# Side-chain substitutions at a minibinder interface with glutamyl-tRNA synthetase

The covered surface of the target, glutamyl-tRNA synthetase from Mycoplasmatota, consists mainly of β-strands bearing nonpolar side chains, bordered by polar and charged residues. A 78-residue minibinder lies across it through helices 1 and 3.

Target sequence: MSKTINFKSTIKQNGEEQIIEFSSPVTIEKEGKFEVFSFTEPNSDVHNRIELSEDEINIFASSTTVVLKKGNPIEFPLSIYLEDGTEQTFELVSEWIRDDFLKSNYYLFEYTLSRVVGSESVLIGSYTIELTIV

Starting binder: NNLPSSFPDFFFIILAILERIRNFLKNKSSMSKEEQIKEIEKMLKDLEKIQGTSLVQYMFKEIVKQRLEELLEKAKQQ

The two are predicted to dock like this:
């Protein structure tokens, strides 16, 4: 039987809030400690894979990967390749803020992303993800 | 779902703006302060014309916006 994921993201950037919300067919698998959700966004054809566990979350969307480890901010590069093959790289930091995994069909987590600029960090945004399985 | 674009792809426009930033950095020594500011402001206006439909797209837009704002401040301070 196919299942449906209701995906909601609340995006807070630059003092503004946006909500992205959709429903999609979802494949749910267990891979080690992770419960793995695979689905495609209906309007953009962006494939999403979200790997959830008690202490680590991996978010794969398009060619980007965000890794979250509970209690441990993670520095990682984000590379964008220009048409001639040259690379534009941004140094990012992810931080796991909170979560709520109370029910088997509902998962909430919040994280931030920041850019490393010299010796300082500049907040990109705050993101709250809610996954509901139907 | 991989139809030829009937509208500009969000990521195509992001890449185009990043290319303009690279070219700006190569050529800024031959531009006046006022020309630099005007070009950066034009890139910011072009960036604000596109709207993301996914979290990843909102993230990339904000990253590029912050980069342009940093360049603008540097140009104003010279």
């Amino acid at each position: 039987m196919s299942k449906t994921i209701n995906f909601k993201s609340t995006i807070k950037q630059n003092g503004e809030e946006q909500i992205i919300e959709f429903s999609s067919p979802v494949t749910i698998e267990k891979e080690g400690k992770f419960e793995v959700f695979s689905f495609t966004e209906p309007n953009s054809d962006v494939h999403n894979r979200i790997e959830l566990s008690e202490d680590e979350i991996n978010i794969f969307a398009s060619s980007t990967t965000v890794v979250l480890k509970k209690g441990n901010p993670i520095e990682f590069p984000l590379s964008i390749y220009l048409e001639d093959g040259t690379e534009q790289t941004f140094e990012l930091v992810s931080e796991w803020i909170r979560d709520d995994f109370l029910k088997s069909n509902y998962y909430l987590f919040e994280y931030t992303l920041s850019r490393v600029v010299g010796s300082e960090s500049v907040l990109i945004g705050s993101y709250t993800i809610e996954l509901t399985i139907v | 779902n991989n139809l030829p674009s009937s509208f500009p792809d969000f990521f195509f426009i992001i890449l185009a703006i990043l290319e303009r930033i690279r070219n700006f950095l190569k050529n800024k020594s031959s531009m006046s302060k006022e020309e630099q500011i005007k070009e950066i402001e034009k890139m910011l206006k072009d960036l604000e014309k596109i709207q993301g439909t996914s979290l990843v797209q909102y993230m990339f837009k904000e990253i590029v916006k912050q980069r342009l704002e940093e360049l603008l401040e540097k140009a104003k301070q010279q």

All structures and outcomes here are model predictions, and experiments might show different effects. Each step alters the template, meaning the best design so far. Substitutions are always in the binder, and target residues are identified as such.

## Helix 3 and its surroundings

Step 1 introduces Lys65Arg, where the lysine only grazes target Asn14. With arginine in place, the binder is predicted to roughly match the template, which is retained. Arg65 rests against Asn14 and hydrogen-bonds to it, but this peripheral contact apparently adds little.

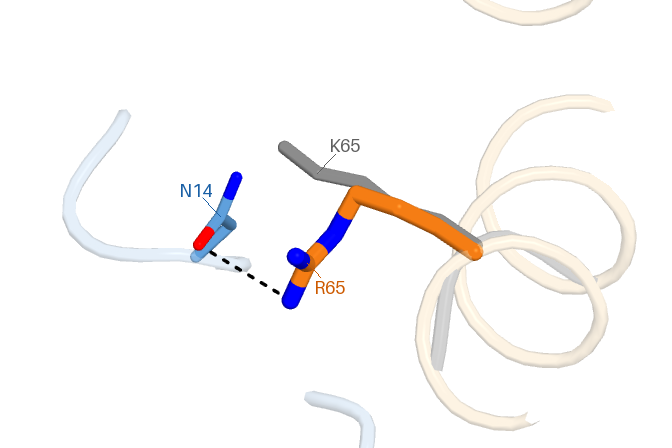
Lys65Arg beside target Asn14, with the old side chain gray, the new one orange and target residues blue. Dashes in these pictures mark polar contacts in a single prediction; a bond that most other predictions lack is treated as absent in the text.

Step 2 combines Phe60Val/Ile63Phe/Arg67Tyr/Glu70Trp. Phe60 contacts target Thr64, Leu78 and Ile80, and Ile63 contacts target Phe90, Leu92, Arg115 and Ile124. Arg67 skims target Phe90 and Arg115, while Glu70 forms a salt bridge with the latter. Predicted affinity is far lower than the template's. Phe63 keeps the same partners, but Val60 hardly reaches the surface and Trp70 trades the salt bridge for contact with target Val117. Both losses plausibly contribute, although neither is isolated.

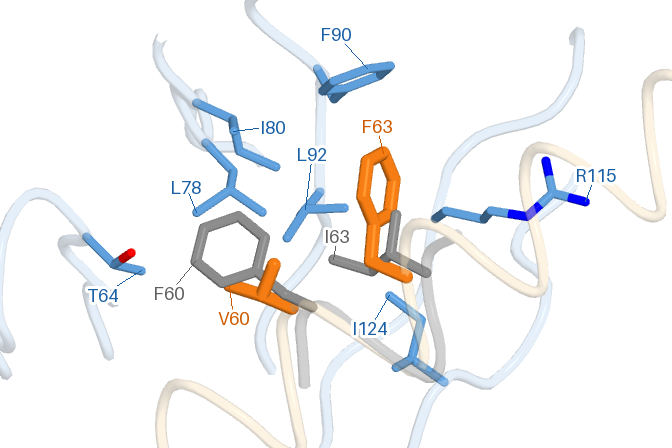
Ile63Phe and Phe60Val among target Thr64, Leu78, Ile80, Phe90 and Leu92.

Step 3 makes Arg22Tyr/Ser54Lys/Leu55Tyr/Glu62Leu. Arg22 engages target Leu82, Asp84 and Thr86, and Ser54 brushes target Ile20 and Glu41. Leu55 sits on target Ile11 and Tyr127, and Glu62 on target Gln13 and Ile124. The variant is expected to bind far more loosely. It has no reliable modelled position, so contacts cannot explain the result.

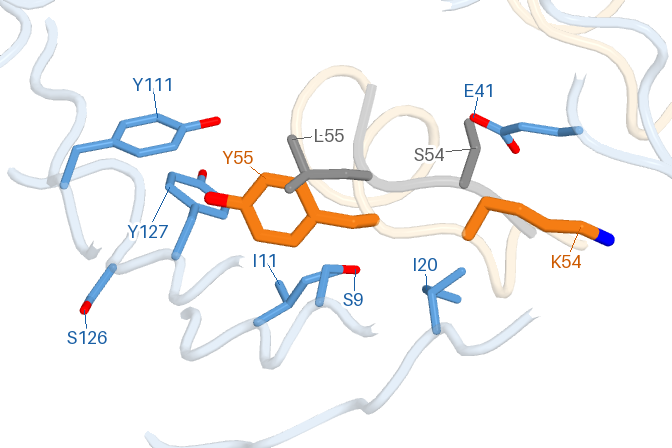
Ser54Lys and Leu55Tyr, overlaid on the template's pose, near target Ile11, Ile20, Glu41 and Tyr127.

Step 4 tests Arg67Tyr alone, replacing the arginine that skims target Phe90 and Arg115. The binder is predicted to outbind the template and takes its place. Tyr67 packs against Phe90, and Glu70 gains contact with target Val117. An aromatic ring probably suits this patch better than a positive charge near Arg115, a benefit evidently masked in step 2.

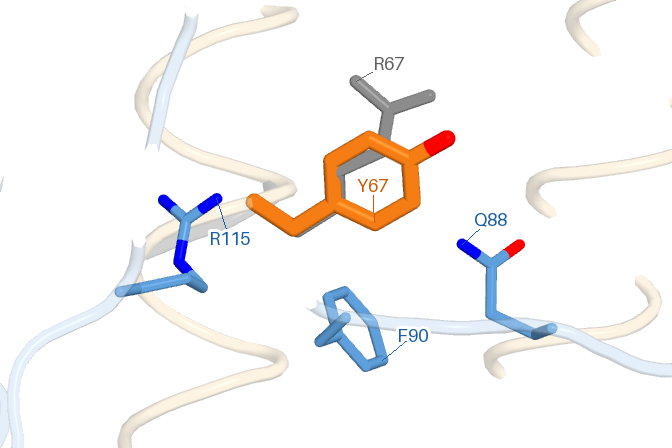
Arg67Tyr beside target Gln88, Phe90 and Arg115.

Step 5 applies Leu15Arg/Ser54Pro/Tyr58Phe/Glu62Asn. Leu15 lightly touches target residues 80–82, and Ser54 lies near target Glu41. Tyr58 covers target Ile11, Gln18 and Ile20, while Glu62 meets target Gln13 and Ile124. Computed affinity falls far below the template's. Phe58 retains the ring's packing, Pro54 meets Glu41 and Asn62 hydrogen-bonds to target Gln13 and Tyr127, but Arg15 makes little contact. The unchanged Leu55 leaves target Ile11 and Tyr127, suggesting an unfavorable shift of helix 3.

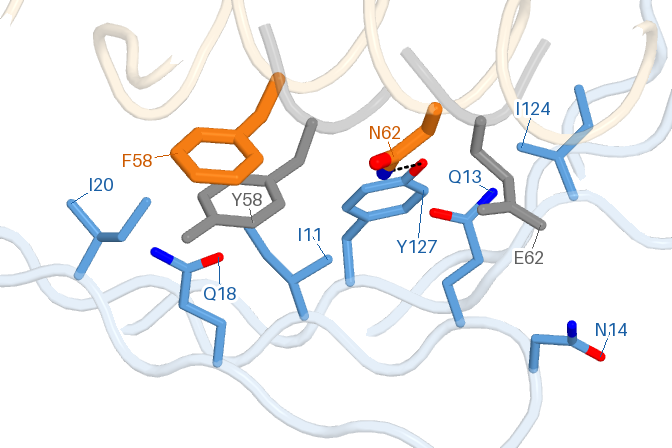
Tyr58Phe and Glu62Asn near target Ile11, Gln13, Gln18, Ile20 and Tyr127.

## Helix 1 and adjoining helix 3 contacts

Step 6 introduces Arg22Phe. In the current template, Arg22 lies on target Leu82 and hydrogen-bonds to target Thr86 and the Glu87 backbone. The variant is predicted to bind more loosely. Phe22 contacts Leu82 and Thr86 without hydrogen bonds, suggesting that a bulky nonpolar ring is a poor fit for this polar edge.

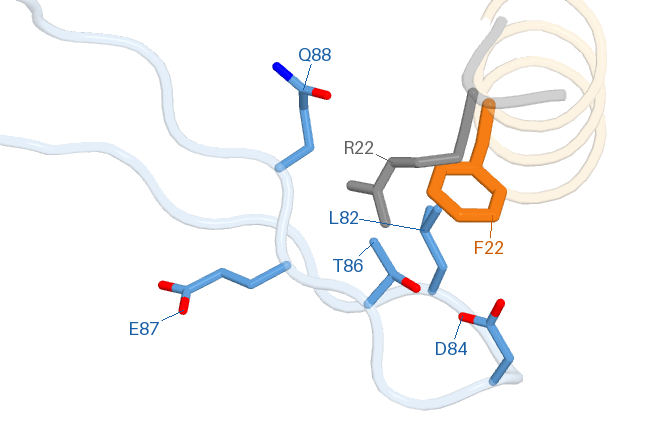
Arg22Phe beside target Leu82, Asp84, Thr86 and Glu87.

Step 7 combines Phe11Glu/Leu15Ile/Leu55His/Tyr58Trp. Phe11 and Leu15 graze target Ile80, while Leu55 and Tyr58 share target Ile11. With these substitutions, the binder is expected to underperform the template. Ile15 settles on target Leu82 and Trp58 preserves the tyrosine's contacts. Glu11 hydrogen-bonds to target Ser62, and His55 to target Ser9 and Tyr111, but His55 loses Ile11. The new bonds may not repay the cost of shielding polar groups from water.

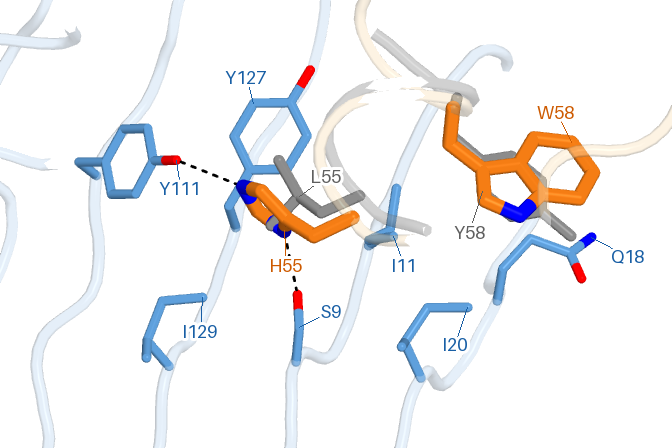
Leu55His and Tyr58Trp near target Ser9, Ile11, Ile20, Tyr111 and Tyr127.

Step 8 makes Phe11Met, at a residue only marginally touching target Ile80. Predicted affinity is similar, and the template stands. Methionine's contact is equally faint, so the ring seems to contribute little.

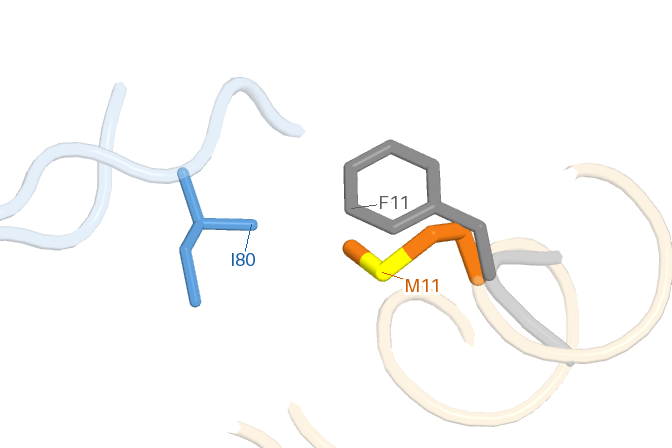
Phe11Met near target Ile80.

Step 9 introduces Tyr67Ala, removing the ring that lies on target Phe90. The variant is modelled as binding more loosely. Alanine no longer reaches Phe90 and only brushes target Arg115. This suggests that the gain in step 4 depends on the ring's packing and goes beyond simply removing a charge.

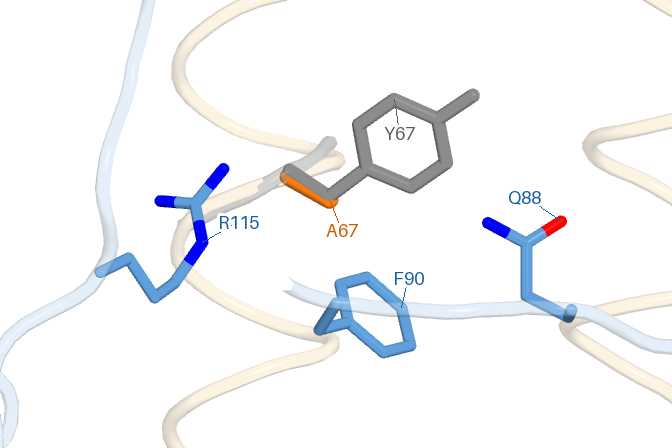
Tyr67Ala beside target Gln88, Phe90 and Arg115.

Step 10 tests Arg22Asn, shortening the side chain that engages target Leu82, Thr86 and Glu87. The binder is predicted to perform about as well as the template, which is kept. Asn22 retains only the hydrogen bond to Thr86. Read with step 6, this implies that polarity matters more here than length or charge.

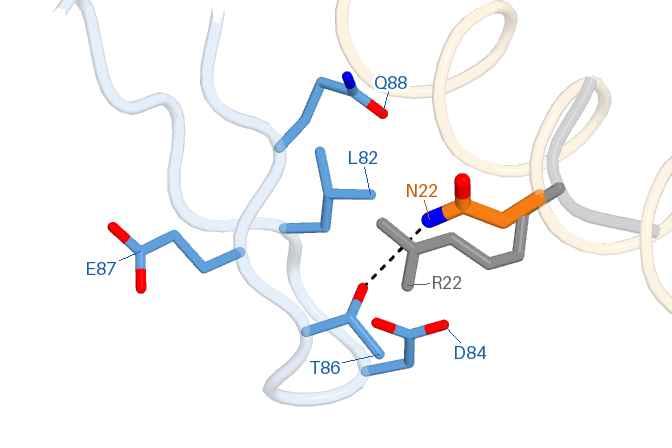
Arg22Asn beside target Leu82, Thr86 and Glu87.

Step 11 applies Leu15Ile/Glu19Thr/Arg22Ser/Lys65Arg. Leu15 grazes target Leu82, Glu19 lies near the like-charged target Glu83, Arg22 hydrogen-bonds to target Thr86 and Glu87, and Lys65 skims target Asn14. Computed affinity is higher, and all four substitutions pass into the new template.

Ile15 packs on Leu82, Thr19 contacts Glu83 and hydrogen-bonds to its backbone, and Arg65 bonds to Asn14. Ser22 makes little contact, while binder Lys26 gains a salt bridge with target Asp84. Relief of charge repulsion and closer packing are plausible causes, but only Lys65Arg is tested alone, with little effect.

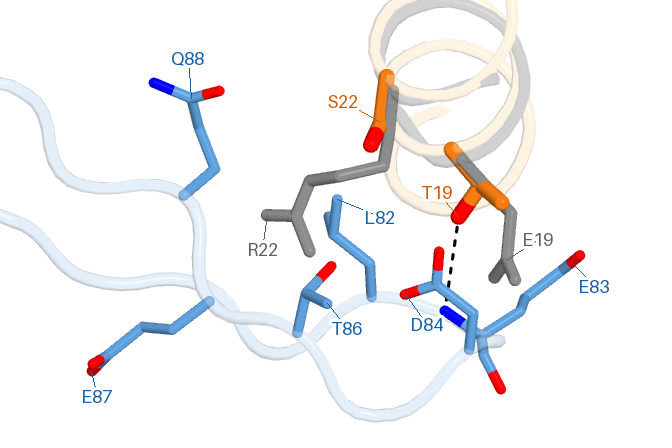
Glu19Thr and Arg22Ser along target Leu82, Glu83, Asp84 and Thr86.

## The nonpolar center

Step 12 makes Leu18Val/Tyr58Asp/Tyr67Lys/Glu70Asp. Leu18 contacts target Ile80, Leu82 and Phe90, Tyr58 covers target Ile11 and Ile20, Tyr67 lies on target Phe90, and Glu70 pairs with target Arg115. Predicted binding is far looser, and no dependable pose emerges. Shortening two side chains while replacing two rings with charges may remove too much complementarity, though no contacts are available to confirm this.

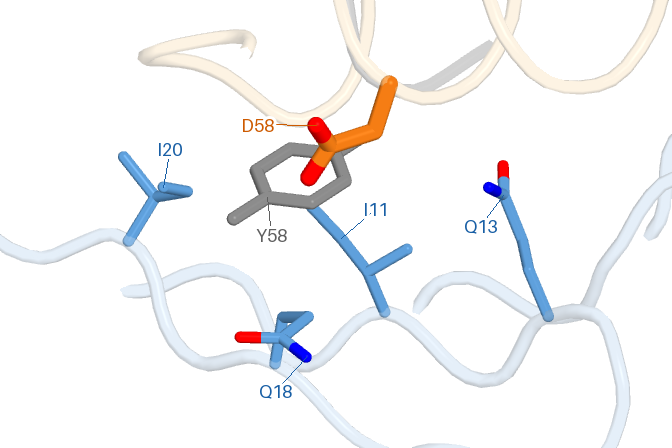
Tyr58Asp, overlaid on the template's pose, near target Ile11, Gln13, Gln18 and Ile20.

Step 13 combines Val56Ile/Met59Ala/Glu62Lys/Ile63Leu. Val56 brushes target Ala61 and Thr64, Met59 rests on target Leu113, Glu62 meets target Gln13 and Ile124, and Ile63 sits against target Phe90 and Leu92. The binder is expected to fall far short of the template. Its placement is uncertain, so lost methionine packing, charge reversal and altered branching all remain possible explanations.

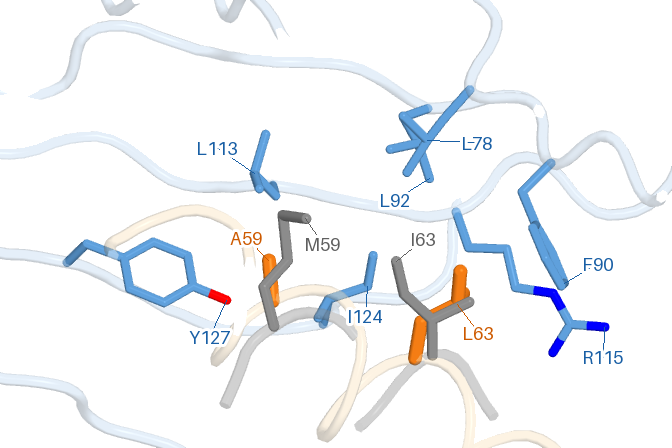
Ile63Leu and Met59Ala near target Phe90, Leu92, Leu113 and Ile124.

## The amino-terminal ends of helices 1 and 3

Step 14 introduces Phe7Tyr, where the ring contacts target Val46 and Ser62. Modelled affinity is similar, leaving the template unchanged. Tyrosine keeps both contacts, and its hydroxyl finds no evident partner.

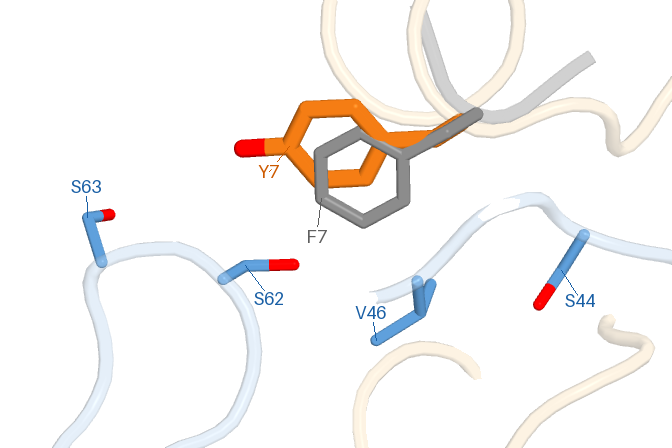
Phe7Tyr beside target Ser44, Val46 and Ser62.

Step 15 makes Thr53Ser in the loop before helix 3, which lightly touches target Ile20 and Glu41. The variant is predicted to bind much like the template and is not adopted. Serine also grazes target Ser44, but all these contacts are slight, probably leaving the lost methyl group unimportant.

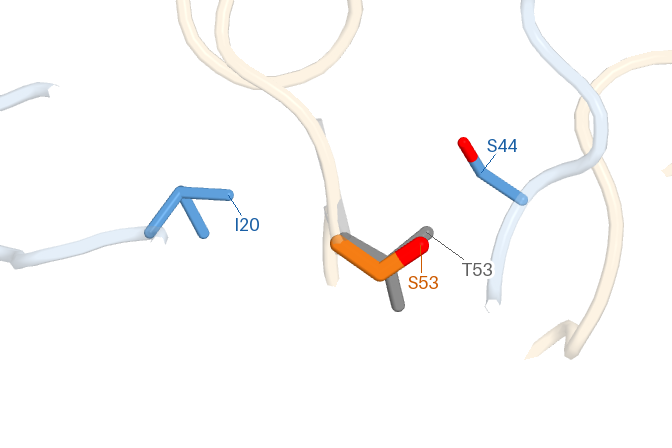
Thr53Ser near target Ile20 and Ser44.

Step 16 tests Tyr58Ala. The tyrosine covers target Ile11, Gln18 and Ile20 and has a backbone hydrogen bond with target Gln13. With alanine, the binder is predicted to roughly match the template, which is retained. Ala58 keeps the Ile11 contact and the backbone bond, and binder Gly52 gains a backbone hydrogen bond with Gln18. The ring thus appears dispensable, perhaps because the new bond compensates.

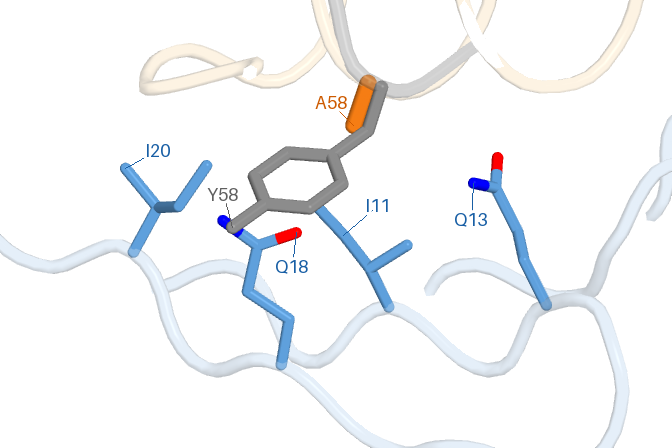
Tyr58Ala beside target Ile11, Gln13, Gln18 and Ile20.

Step 17 applies Ser5Thr/Ala16Thr/Leu55Phe/Glu70Arg. Ser5 has no persistent contact, Ala16 grazes target Glu83, Leu55 sits on target Ile11 and Tyr127, and Glu70 pairs with target Arg115. Computed affinity is far lower. The threonines change little, while Phe55 keeps Ile11 but exchanges Tyr127 for target Ile59 and Ala61. Arg70 puts a positive charge beside Arg115, a likely penalty that cannot be separated from the repacking.

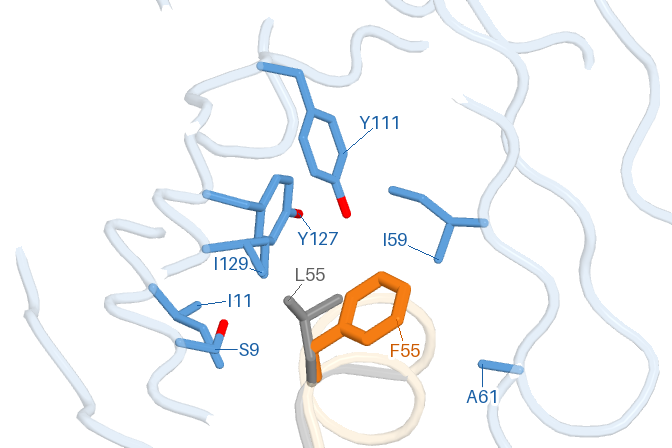
Leu55Phe among target Ile11, Ile59, Ala61 and Tyr127.

## The complete interface

The best design is the step 11 template, carrying Leu15Ile/Glu19Thr/Arg22Ser/Lys65Arg/Arg67Tyr. It is predicted to bind far better than the starting binder, with a confidently modelled interface.

Final binder: NNLPSSFPDFFFIIIAILTRISNFLKNKSSMSKEEQIKEIEKMLKDLEKIQGTSLVQYMFKEIVRQYLEELLEKAKQQ

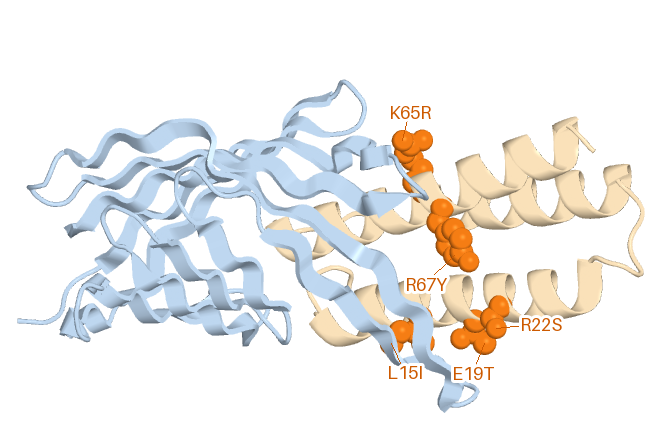
The final complex, with the target pale blue, the binder pale orange and side chains differing from the start shown as orange spheres.

The predictions favor a nonpolar center formed by binder Leu18, Leu55, Met59, Phe60 and Ile63, covering target Ile11, Leu78, Ile80, Phe90, Leu92, Leu113 and Tyr127. Every variant altering these positions fares worse, although always with other substitutions present. The clearest single preference is for an aromatic side chain at binder position 67, against target Phe90.

At the edges, the predictions favor retaining Glu62 and keeping Glu70 opposite target Arg115. Along target residues 82–86, they favor Ile15, an uncharged Thr19 and a polar residue at position 22, with Lys26 pairing with target Asp84. Binder positions 7, 11, 53, 58 and 65 each tolerate the single substitution tested. They argue against aromatic bulk at position 22 and, less conclusively, against rings at position 55, smaller central side chains and like charges facing target Glu83 or Arg115.